Nanobody substitutions against a Mov34/MPN/PAD-1 family protein

The target is a Mov34/MPN/PAD-1 family protein from Paenibacillaceae.

Target sequence: MNTLTMTSSCYKEILTYGYANLPFESCGVIASSNGERIDTFIPIINDHPNPLHYFSFQPQSWINTLYQLQRNNLQLIGYMHTHPNEEALPSSLDTIGFDNQQQQLLCIVSYKQKDSPYIRLYQHLPTKGMKDYPLMLT

Starting nanobody, numbered sequentially along its chain: EVQLVESGGGLVQAGGSLRLFCAASGFTVSDYIMAWLRQAPGKRREWVALILTDGSTFYADSVKDRFTISRDNAKNTVSLQMNSLKPEDTAIYFCARKRGFMINLWGQGTQVTVSS

Folding the sequences together gives this model.
């Protein structure tokens, strides 16, 4: 398989960040320093007026992330958000923003069972919608 | 129908100037964060300039002080004024709209070639 892997430290960082922001949804980006491993998580401030159920990238936080990715030569792999009380399943709203000409991953974290949180990855396929993407840790 | 159409690309000598235009239909440009991105041959698409709904503008370090993003709400267009062009600015330039957390609409692009 030519599947991207995720480092265990990145996985733990994502879970820790999302847990610390409960009961609100958290969001951010996942990135790679080498195009082979997802090794970087950059949190983005959620400024949605109803953060218990929704998220929105706060514009200045998102812009700072774009500078950070560019200046550190990081490849944007995808977008992360959390479901404080739901399974890690994508909604129809999650598919609206994907670039048809680039593959990007959707990273969803579930805290439905707070003692056993988990991450799912999804790949947007232009003709097929969202498909499970294997999560392989290193 | 929601659409973005870029124009104004071409061949220009180093040190020259060029103005790109992005015409939007099916939505109002001032309601969204609008962006210019570019993709050089064999390279990843990179952001170049942003204009927020409040009119604030931001630029990648490589183009700061040379490029200016603006919008014309009456014409429902976004433009990119490119001055002091360099060969490394050679790329396909794309206009894009951000919705929510990601870019979700883009045009087919317009080629800019800067010769030395």
């Amino acid at each position: 398989m030519n599947t991207l892997t995720m480092t265990s430290s990145c996985y733990k960082e994502i879970l820790t960040y999302g847990y610390a922001n409960l009961p609100f949804e958290s969001c951010g980006v996942i990135a790679s320093s080498n195009g082979e491993r997802i090794d970087t998580f950059i949190p983005i401030i959620n400024d949605h007026p109803n953060p218990l159920h929704y998220f929105s990238f706060q514009p200045q936080s998102w812009i700072n992330t774009l500078y950070q990715l560019q200046r550190n030569n990081l490849q944007l792999i995808g977008y992360m958000h959390t479901h404080p009380n739901e399974e890690a399943l994508p909604s129809s709203l999650d598919t609206i923003g994907f670039d048809n000409q680039q593959q990007q991953l959707l990273c969803i974290v579930s805290y439905k069972q707070k003692d056993s949180p988990y991450i799912r990855l999804y790949q947007h396929l232009p003709t097929k919608g969202m498909k499970d993407y294997p999560l392989m840790l290193t | 129908e929601v659409q973005l159409v870029e124009s104004g690309g071409g061949l220009v000598q180093a040190g020259g100037s060029l103005r790109l235009f992005c015409a939007a239909s099916g939505f109002t440009v001032s309601d969204y964060i609008m962006a210019w991105l570019r993709q050089a041959p064999g390279k990843r698409r990179e952001w170049v300039a942003l204009i927020l709904t409040d009119g604030s503008t931001f630029y990648a370090d490589s183009v700061k002080d040379r490029f200016t993003i603006s919008r014309d709400n009456a014409k429902n267009t976004v433009s990119l004024q490119m001055n002091s062009l360099k060969p490394e600015d050679t790329a396909i330039y794309f206009c894009a709209r951000k919705r929510g957390f990601m870019i979700n609409l883009w045009g087919q692009g317009t080629q800019v070639t800067v010769s030395s």

Every structure here is computed rather than measured, as is every verdict on whether a substitution strengthens binding, weakens it or leaves it unchanged.

Q: Round 1 makes Phe101→Leu/Ile103→Tyr in the binder's CDR3 loop. What happens?

A: Predicted affinity decreases sharply. In the starting design, Phe101 rests against the target's aromatic Phe55, Phe57 and Tyr79, while binder Ile103 only grazes the target loop from Gly97 to Asp99. The variant cannot be placed reliably, so lost aromatic packing is only a possible cause. The starting design remains the parent sequence.

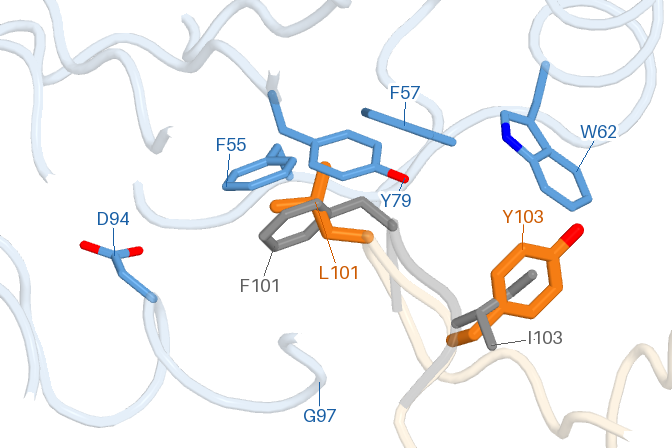
Phe101→Leu/Ile103→Tyr is shown with old side chains in gray, new ones in orange and target residues, including Phe55, Phe57 and Tyr79, in blue. Throughout, dashed lines are the polar contacts of just the one model drawn; the text follows the consensus of the predictions, so the two can differ.

Q: What does Lys98→Leu/Asn104→Ser, also in CDR3, do in round 2?

A: Computed binding goes up greatly. Binder residue 98 still lies against target Trp62, and an uncharged leucine plausibly suits that ring better than lysine. Ser104 touches target Gly97 more lightly than the asparagine does, while binder Phe101 trades target Phe55 and Tyr79 for Pro59 and Trp62. Neither substitution can be credited alone, and both enter the parent sequence.

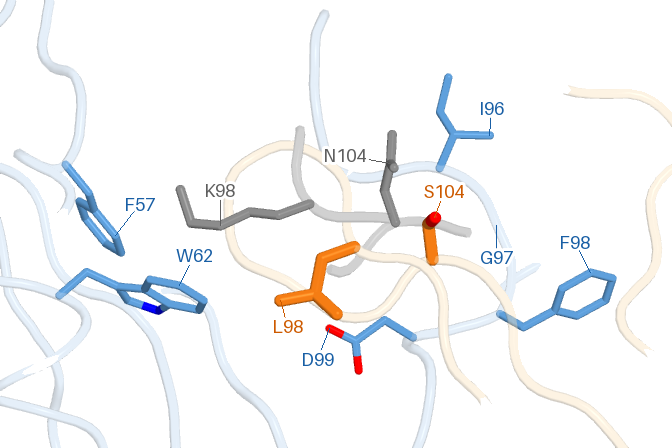
Lys98→Leu/Asn104→Ser appears with target Phe57, Trp62 and Ile96 through Asp99.

Q: How does round 3 fare with Met102→Pro/Ser104→Asn in CDR3?

A: There is a large decrease in predicted affinity. Met102 contacts target Tyr79, and proline adds target Phe57 and Trp62, while the restored Asn104 meets target Ile96. However, the binder shifts, and its Arg44 loses hydrogen bonding to target Asn73. Proline's rigid backbone may reshape the loop at a cost the added contacts do not repay. The parent sequence stays.

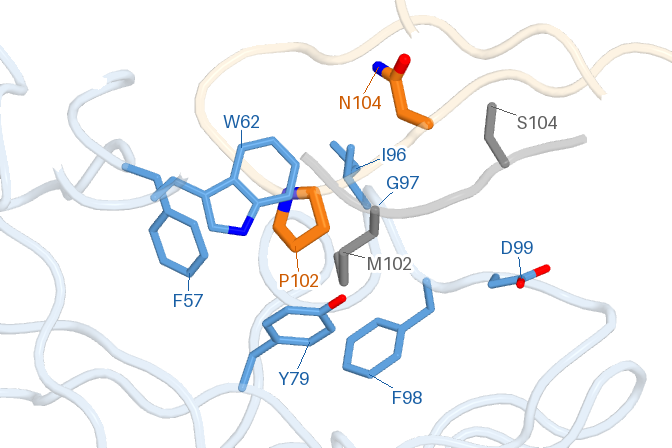
Met102→Pro/Ser104→Asn is drawn near target Phe57, Trp62, Tyr79 and Ile96.

Q: And Met102→Ser/Ile103→Asn, in round 4?

A: Computed binding goes down steeply. Serine gives up the methionine's contact with target Tyr79 and finds no lasting partner. Ile103, which in the parent sequence lies against target Asp99 and shares a backbone hydrogen bond with it, becomes an asparagine that merely skims target Ile96 and Gly97. This part of CDR3 probably needs hydrophobic bulk to stay seated, and neither substitution is kept.

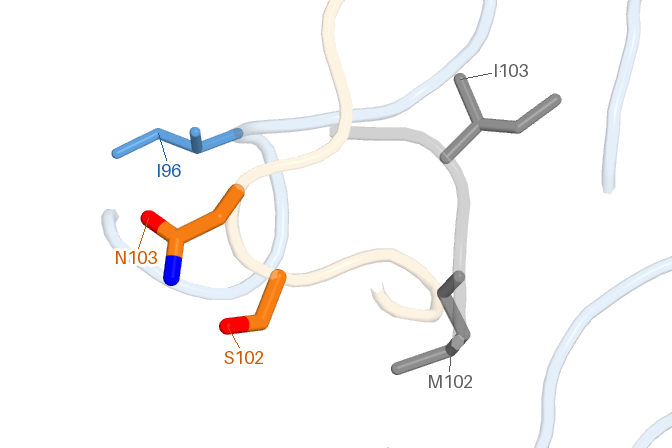
Met102→Ser/Ile103→Asn is shown by target Ile96, with the old binder laid onto the new pose.

Q: Round 5 changes one CDR2 residue, Tyr59→Ile. What is the effect?

A: Predicted affinity decreases. Either residue hydrogen-bonds to target Tyr67 through its backbone. Elsewhere, binder Phe58 gains contact with that tyrosine, and binder Arg44 loses its hydrogen bonding to target Asn73. The contact at position 59 itself does not explain the decline. The parent sequence is unchanged.

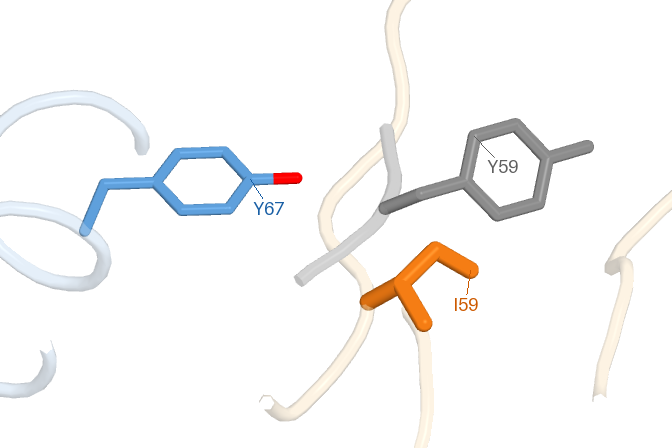
Tyr59→Ile is shown beside target Tyr67.

Q: What follows from Phe101→Tyr/Ile103→His in round 6?

A: Computed binding goes down by a wide margin. Phe101 sits among target Phe57, Pro59 and Trp62, whereas tyrosine meets target Phe55, Phe57 and Tyr79, with a backbone hydrogen bond to the last. Histidine loses Ile103's backbone bond to target Asp99. The binder also moves, taking its Ile33 and Leu50 off target Trp62, which suggests that uncovering this ring is costly. The pair is dropped.

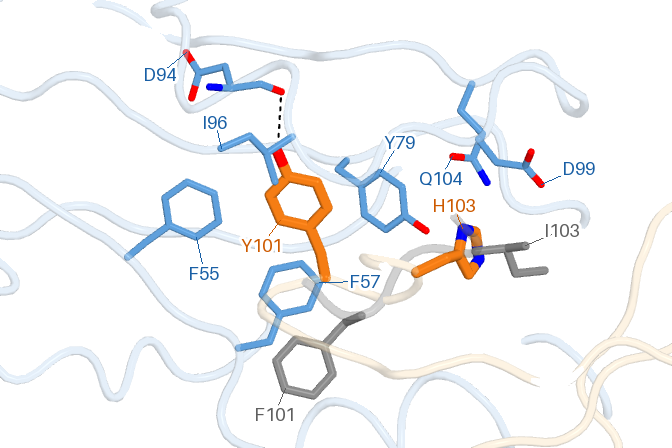
Phe101→Tyr/Ile103→His appears with target Phe55, Phe57, Tyr79 and Asp99.

Q: Round 7 spans CDR2 and CDR3 with Phe58→Tyr/Met102→Pro. How does it compare?

A: Predicted affinity decreases. Tyr58 keeps the phenylalanine's contact with target Ile63, reaches target Tyr67 and hydrogen-bonds to target Gln60. Proline again adds target Phe57 and Trp62 to Tyr79, and again the pose changes, with binder Ile33 and Leu50 leaving Trp62. The resemblance to round 3 points toward proline without isolating it. Neither substitution is carried forward.

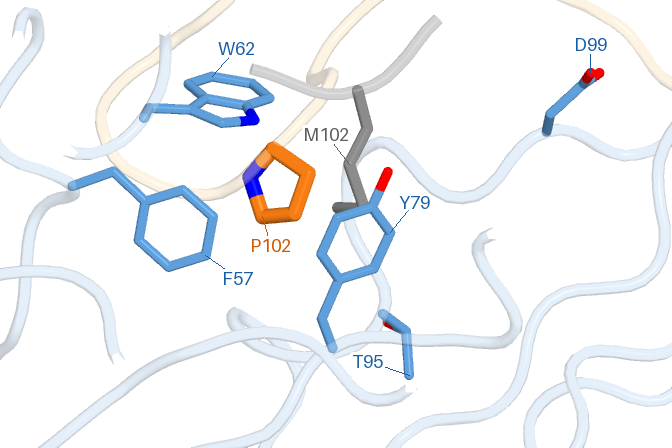
Met102→Pro is drawn with target Phe57, Trp62 and Tyr79.

Q: What comes of Phe101→Pro/Ser104→Asn in round 8?

A: Computed binding goes down heavily, and the parent sequence stands. Proline removes the ring that meets target Phe57, Pro59 and Trp62 and constrains the backbone, probably a greater disturbance than replacing Ser104, which only brushes target Gly97. The modelled complex is too uncertain to show new contacts.

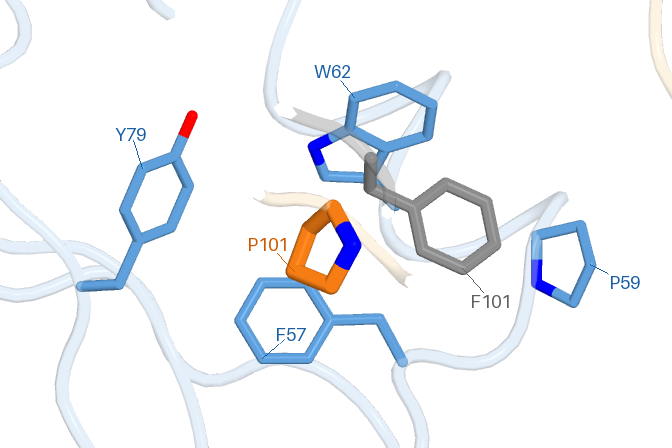
Phe101→Pro is shown among target Phe57, Pro59, Trp62 and Tyr79.

Q: Round 9 makes Leu50→Ile/Arg99→Asp, in CDR2 and CDR3. Which way does it go?

A: Predicted affinity increases. Ile50 keeps the leucine's contact with target Trp62 and adds target Ile63, so its different branching may fit this hydrophobic helix face better. Arg99 makes only glancing contact with target Ile96, and the binder's new aspartate has no consistent partner, although the charge reversal could still matter. Both substitutions join the parent sequence.

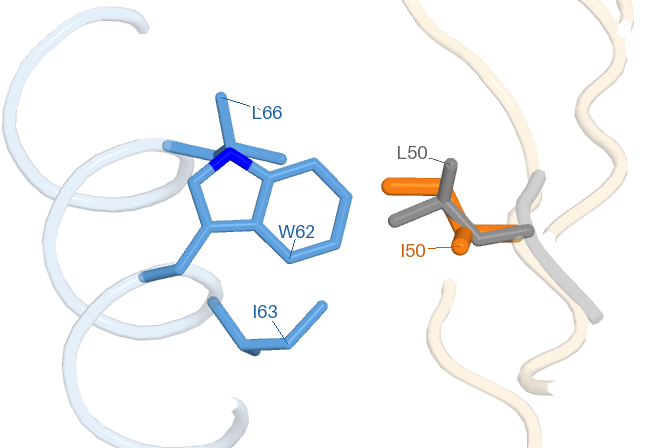
Leu50→Ile appears beside target Trp62, Ile63 and Leu66.

Q: Round 10 applies Tyr59→Ile to this parent sequence. What is the result?

A: Computed binding goes up, and Ile59 is carried forward. Its backbone bond to target Tyr67 persists, and the differences lie elsewhere. Binder Arg45 gains a hydrogen bond to target Gln101, binder Leu98 reaches target Phe98, and binder Phe101 forms a backbone bond to target Tyr79. Binder Met102 meanwhile leaves target Tyr79 and Phe98. The same substitution loses in round 5, so its effect appears to depend on what occupies binder position 50, 99 or both.

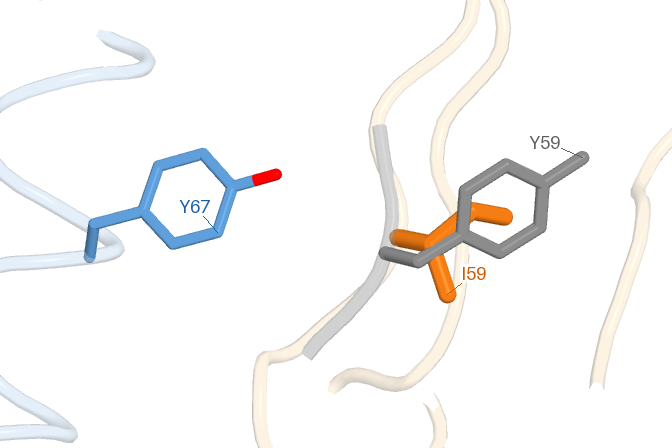
Tyr59→Ile is drawn next to target Tyr67.

Q: What does Phe58→Ile/Phe101→Ile do in round 11?

A: It brings a large decrease in predicted affinity. In the parent sequence, Phe58 covers Gln60, Ile63 and Tyr67 on the target helix, and Phe101 lies against target Phe57, Pro59 and Trp62. Isoleucine is hydrophobic but lacks a flat ring, which may matter at either site. No dependable pose emerges, and the pair is set aside.

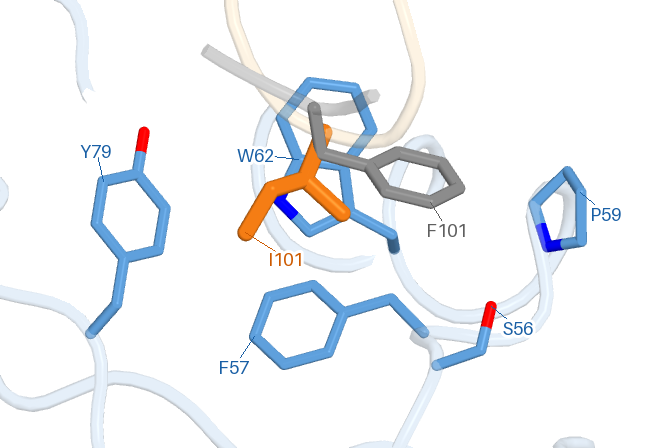
Phe101→Ile is shown with target Phe57, Pro59, Trp62 and Tyr79.

Q: How about Phe101→Met/Ile103→Val in round 12?

A: Computed binding goes down substantially, so neither is adopted. Methionine still reaches target Phe57, Pro59 and Trp62 but lacks the backbone bond to target Tyr79. Ile103 in the parent sequence leans on target Phe98 and makes backbone hydrogen bonds with it and target Asn100, while valine holds none of these. Side chains that stay hydrophobic can apparently still unseat the loop's backbone.

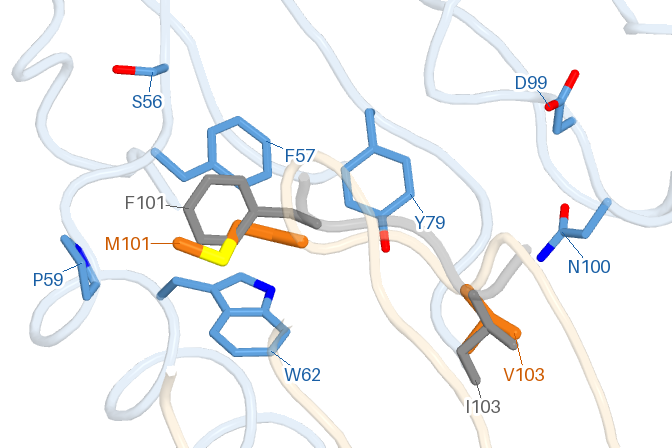
Phe101→Met/Ile103→Val appears with target Phe57, Pro59, Trp62, Tyr79 and Asn100.

Q: Round 13 makes Phe101→Val alone. What happens?

A: Predicted affinity decreases greatly. Valine touches target Phe57 and Trp62 but loses target Pro59 and the backbone bond to target Tyr79. Nearby, binder Met102 leaves target Asn100, and binder Ile103 loses its backbone pairing with target Phe98. This round isolates position 101 and suggests that its ring both fills the site and positions the neighbouring residues. Phe101 stays.

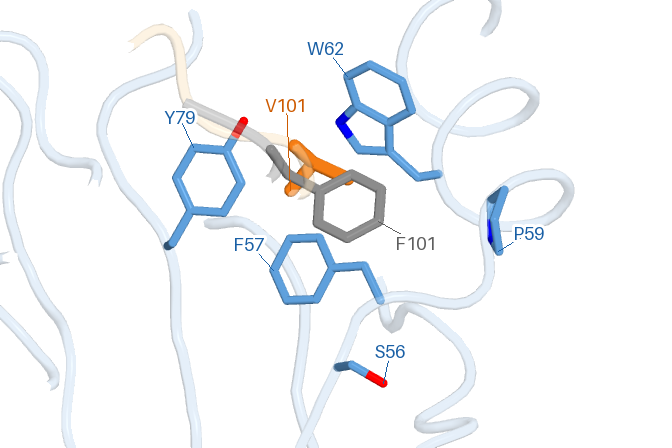
Phe101→Val is drawn among target Phe57, Pro59, Trp62 and Tyr79.

Q: Where does Ile50→Met/Phe58→Asn, both in CDR2, lead in round 14?

A: Computed binding goes down sharply, leaving the parent sequence as it is. Together, Ile50 and Phe58 cover target Gln60, Trp62, Ile63 and Tyr67. A flexible methionine and a small polar asparagine may match that largely hydrophobic surface poorly, but the variant's placement is too doubtful to tell.

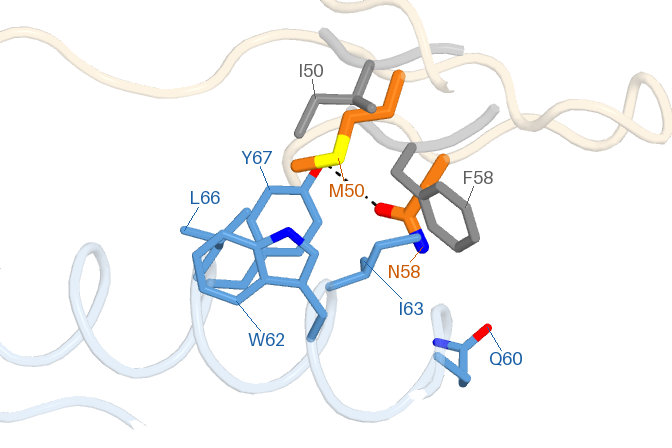
Ile50→Met/Phe58→Asn is shown along target Gln60, Trp62, Ile63, Leu66 and Tyr67.

Q: What is the outcome of Leu52→Phe/Phe101→Ile in round 15?

A: Predicted affinity decreases steeply, and the pair is discarded. Leu52, in CDR2, lies just within reach of target Pro59, Trp62 and Ile63. A ring there may crowd the helix, or simply fail to replace Phe101's contacts with target Phe57, Pro59 and Trp62. Without a trustworthy pose, these possibilities cannot be separated.

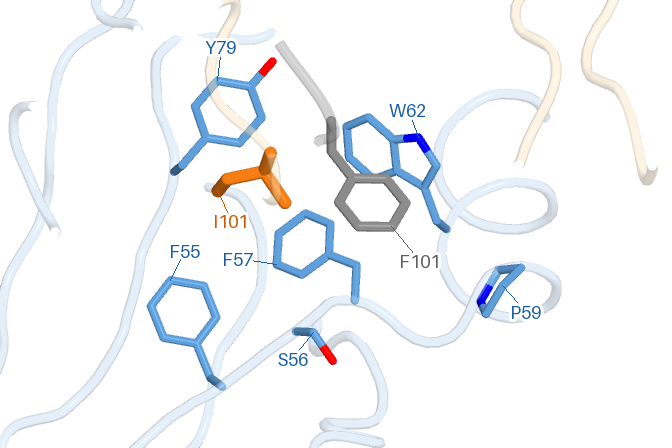
Phe101→Ile appears with target Phe55, Phe57, Pro59, Trp62 and Tyr79.

Q: Round 16 makes Phe58→Met/Ile59→Leu. How does it fare?

A: Computed binding goes down a great deal, and neither substitution is kept. Methionine removes the ring lying across target Gln60, Ile63 and Tyr67, while leucine could in principle retain Ile59's backbone bond to that tyrosine. The lost ring is a plausible cause, but position 59 also matters on its own, and the new contacts cannot be reliably modelled.

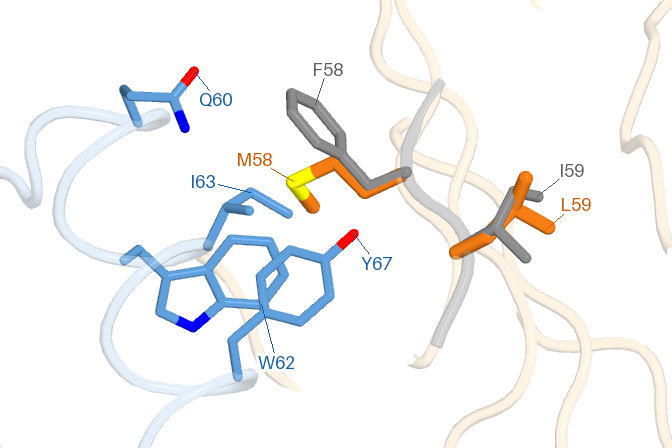
Phe58→Met/Ile59→Leu is shown with target Gln60, Trp62, Ile63 and Tyr67, with the variant laid onto the earlier design's pose.

The best design overall comes from round 10 and carries Leu50→Ile/Tyr59→Ile/Lys98→Leu/Arg99→Asp/Asn104→Ser. Its predicted affinity is far above that of the starting nanobody, and its interface is modelled with confidence.

Final sequence: EVQLVESGGGLVQAGGSLRLFCAASGFTVSDYIMAWLRQAPGKRREWVAIILTDGSTFIADSVKDRFTISRDNAKNTVSLQMNSLKPEDTAIYFCARLDGFMISLWGQGTQVTVSS

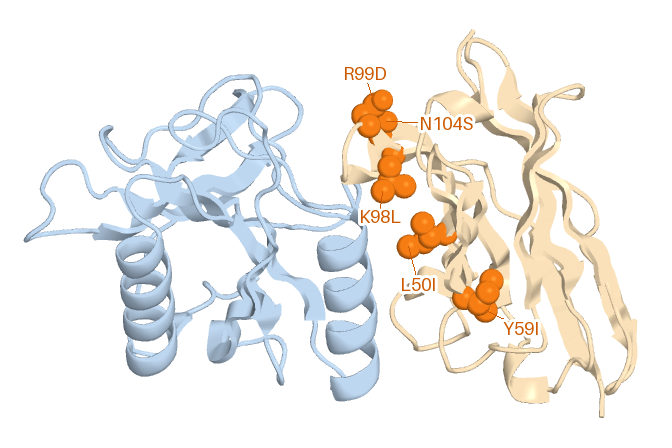
The whole final complex shows the target in pale blue and the binder in pale orange, with side chains that differ from the start as orange spheres.

Q: What does this target want from a binder?

A: The predictions favor hydrophobic cover around target Trp62, supplied by binder Ile33, Ile50, Leu98 and Phe101. The clearest preference is for phenylalanine at 101. Every variant replacing it fares far worse, although only valine is tested alone. Along the target helix, the favored design lays Phe58 over Ile63 and Tyr67, and framework Trp47 over Leu66, Tyr67 and Gln70. Binder Asp61 forms a salt bridge with target Arg71, and binder Arg45 and Trp106 hydrogen-bond to target Gln101 and Asn100, respectively. These framework positions and Ile33 are never varied.

The predictions also favor methionine at binder position 102 and isoleucine at 103, where the CDR3 backbone pairs with the target loop at Phe98. Isoleucine at binder position 59 helps only once Leu50→Ile/Arg99→Asp is present. On the evidence of paired substitutions, avoid proline at binder positions 101 and 102, smaller or polar residues at 102 and 103, and nonaromatic residues at 58. Extra local contacts do not raise predicted affinity in the variants whose pose shifts and takes binder Ile33 off target Trp62.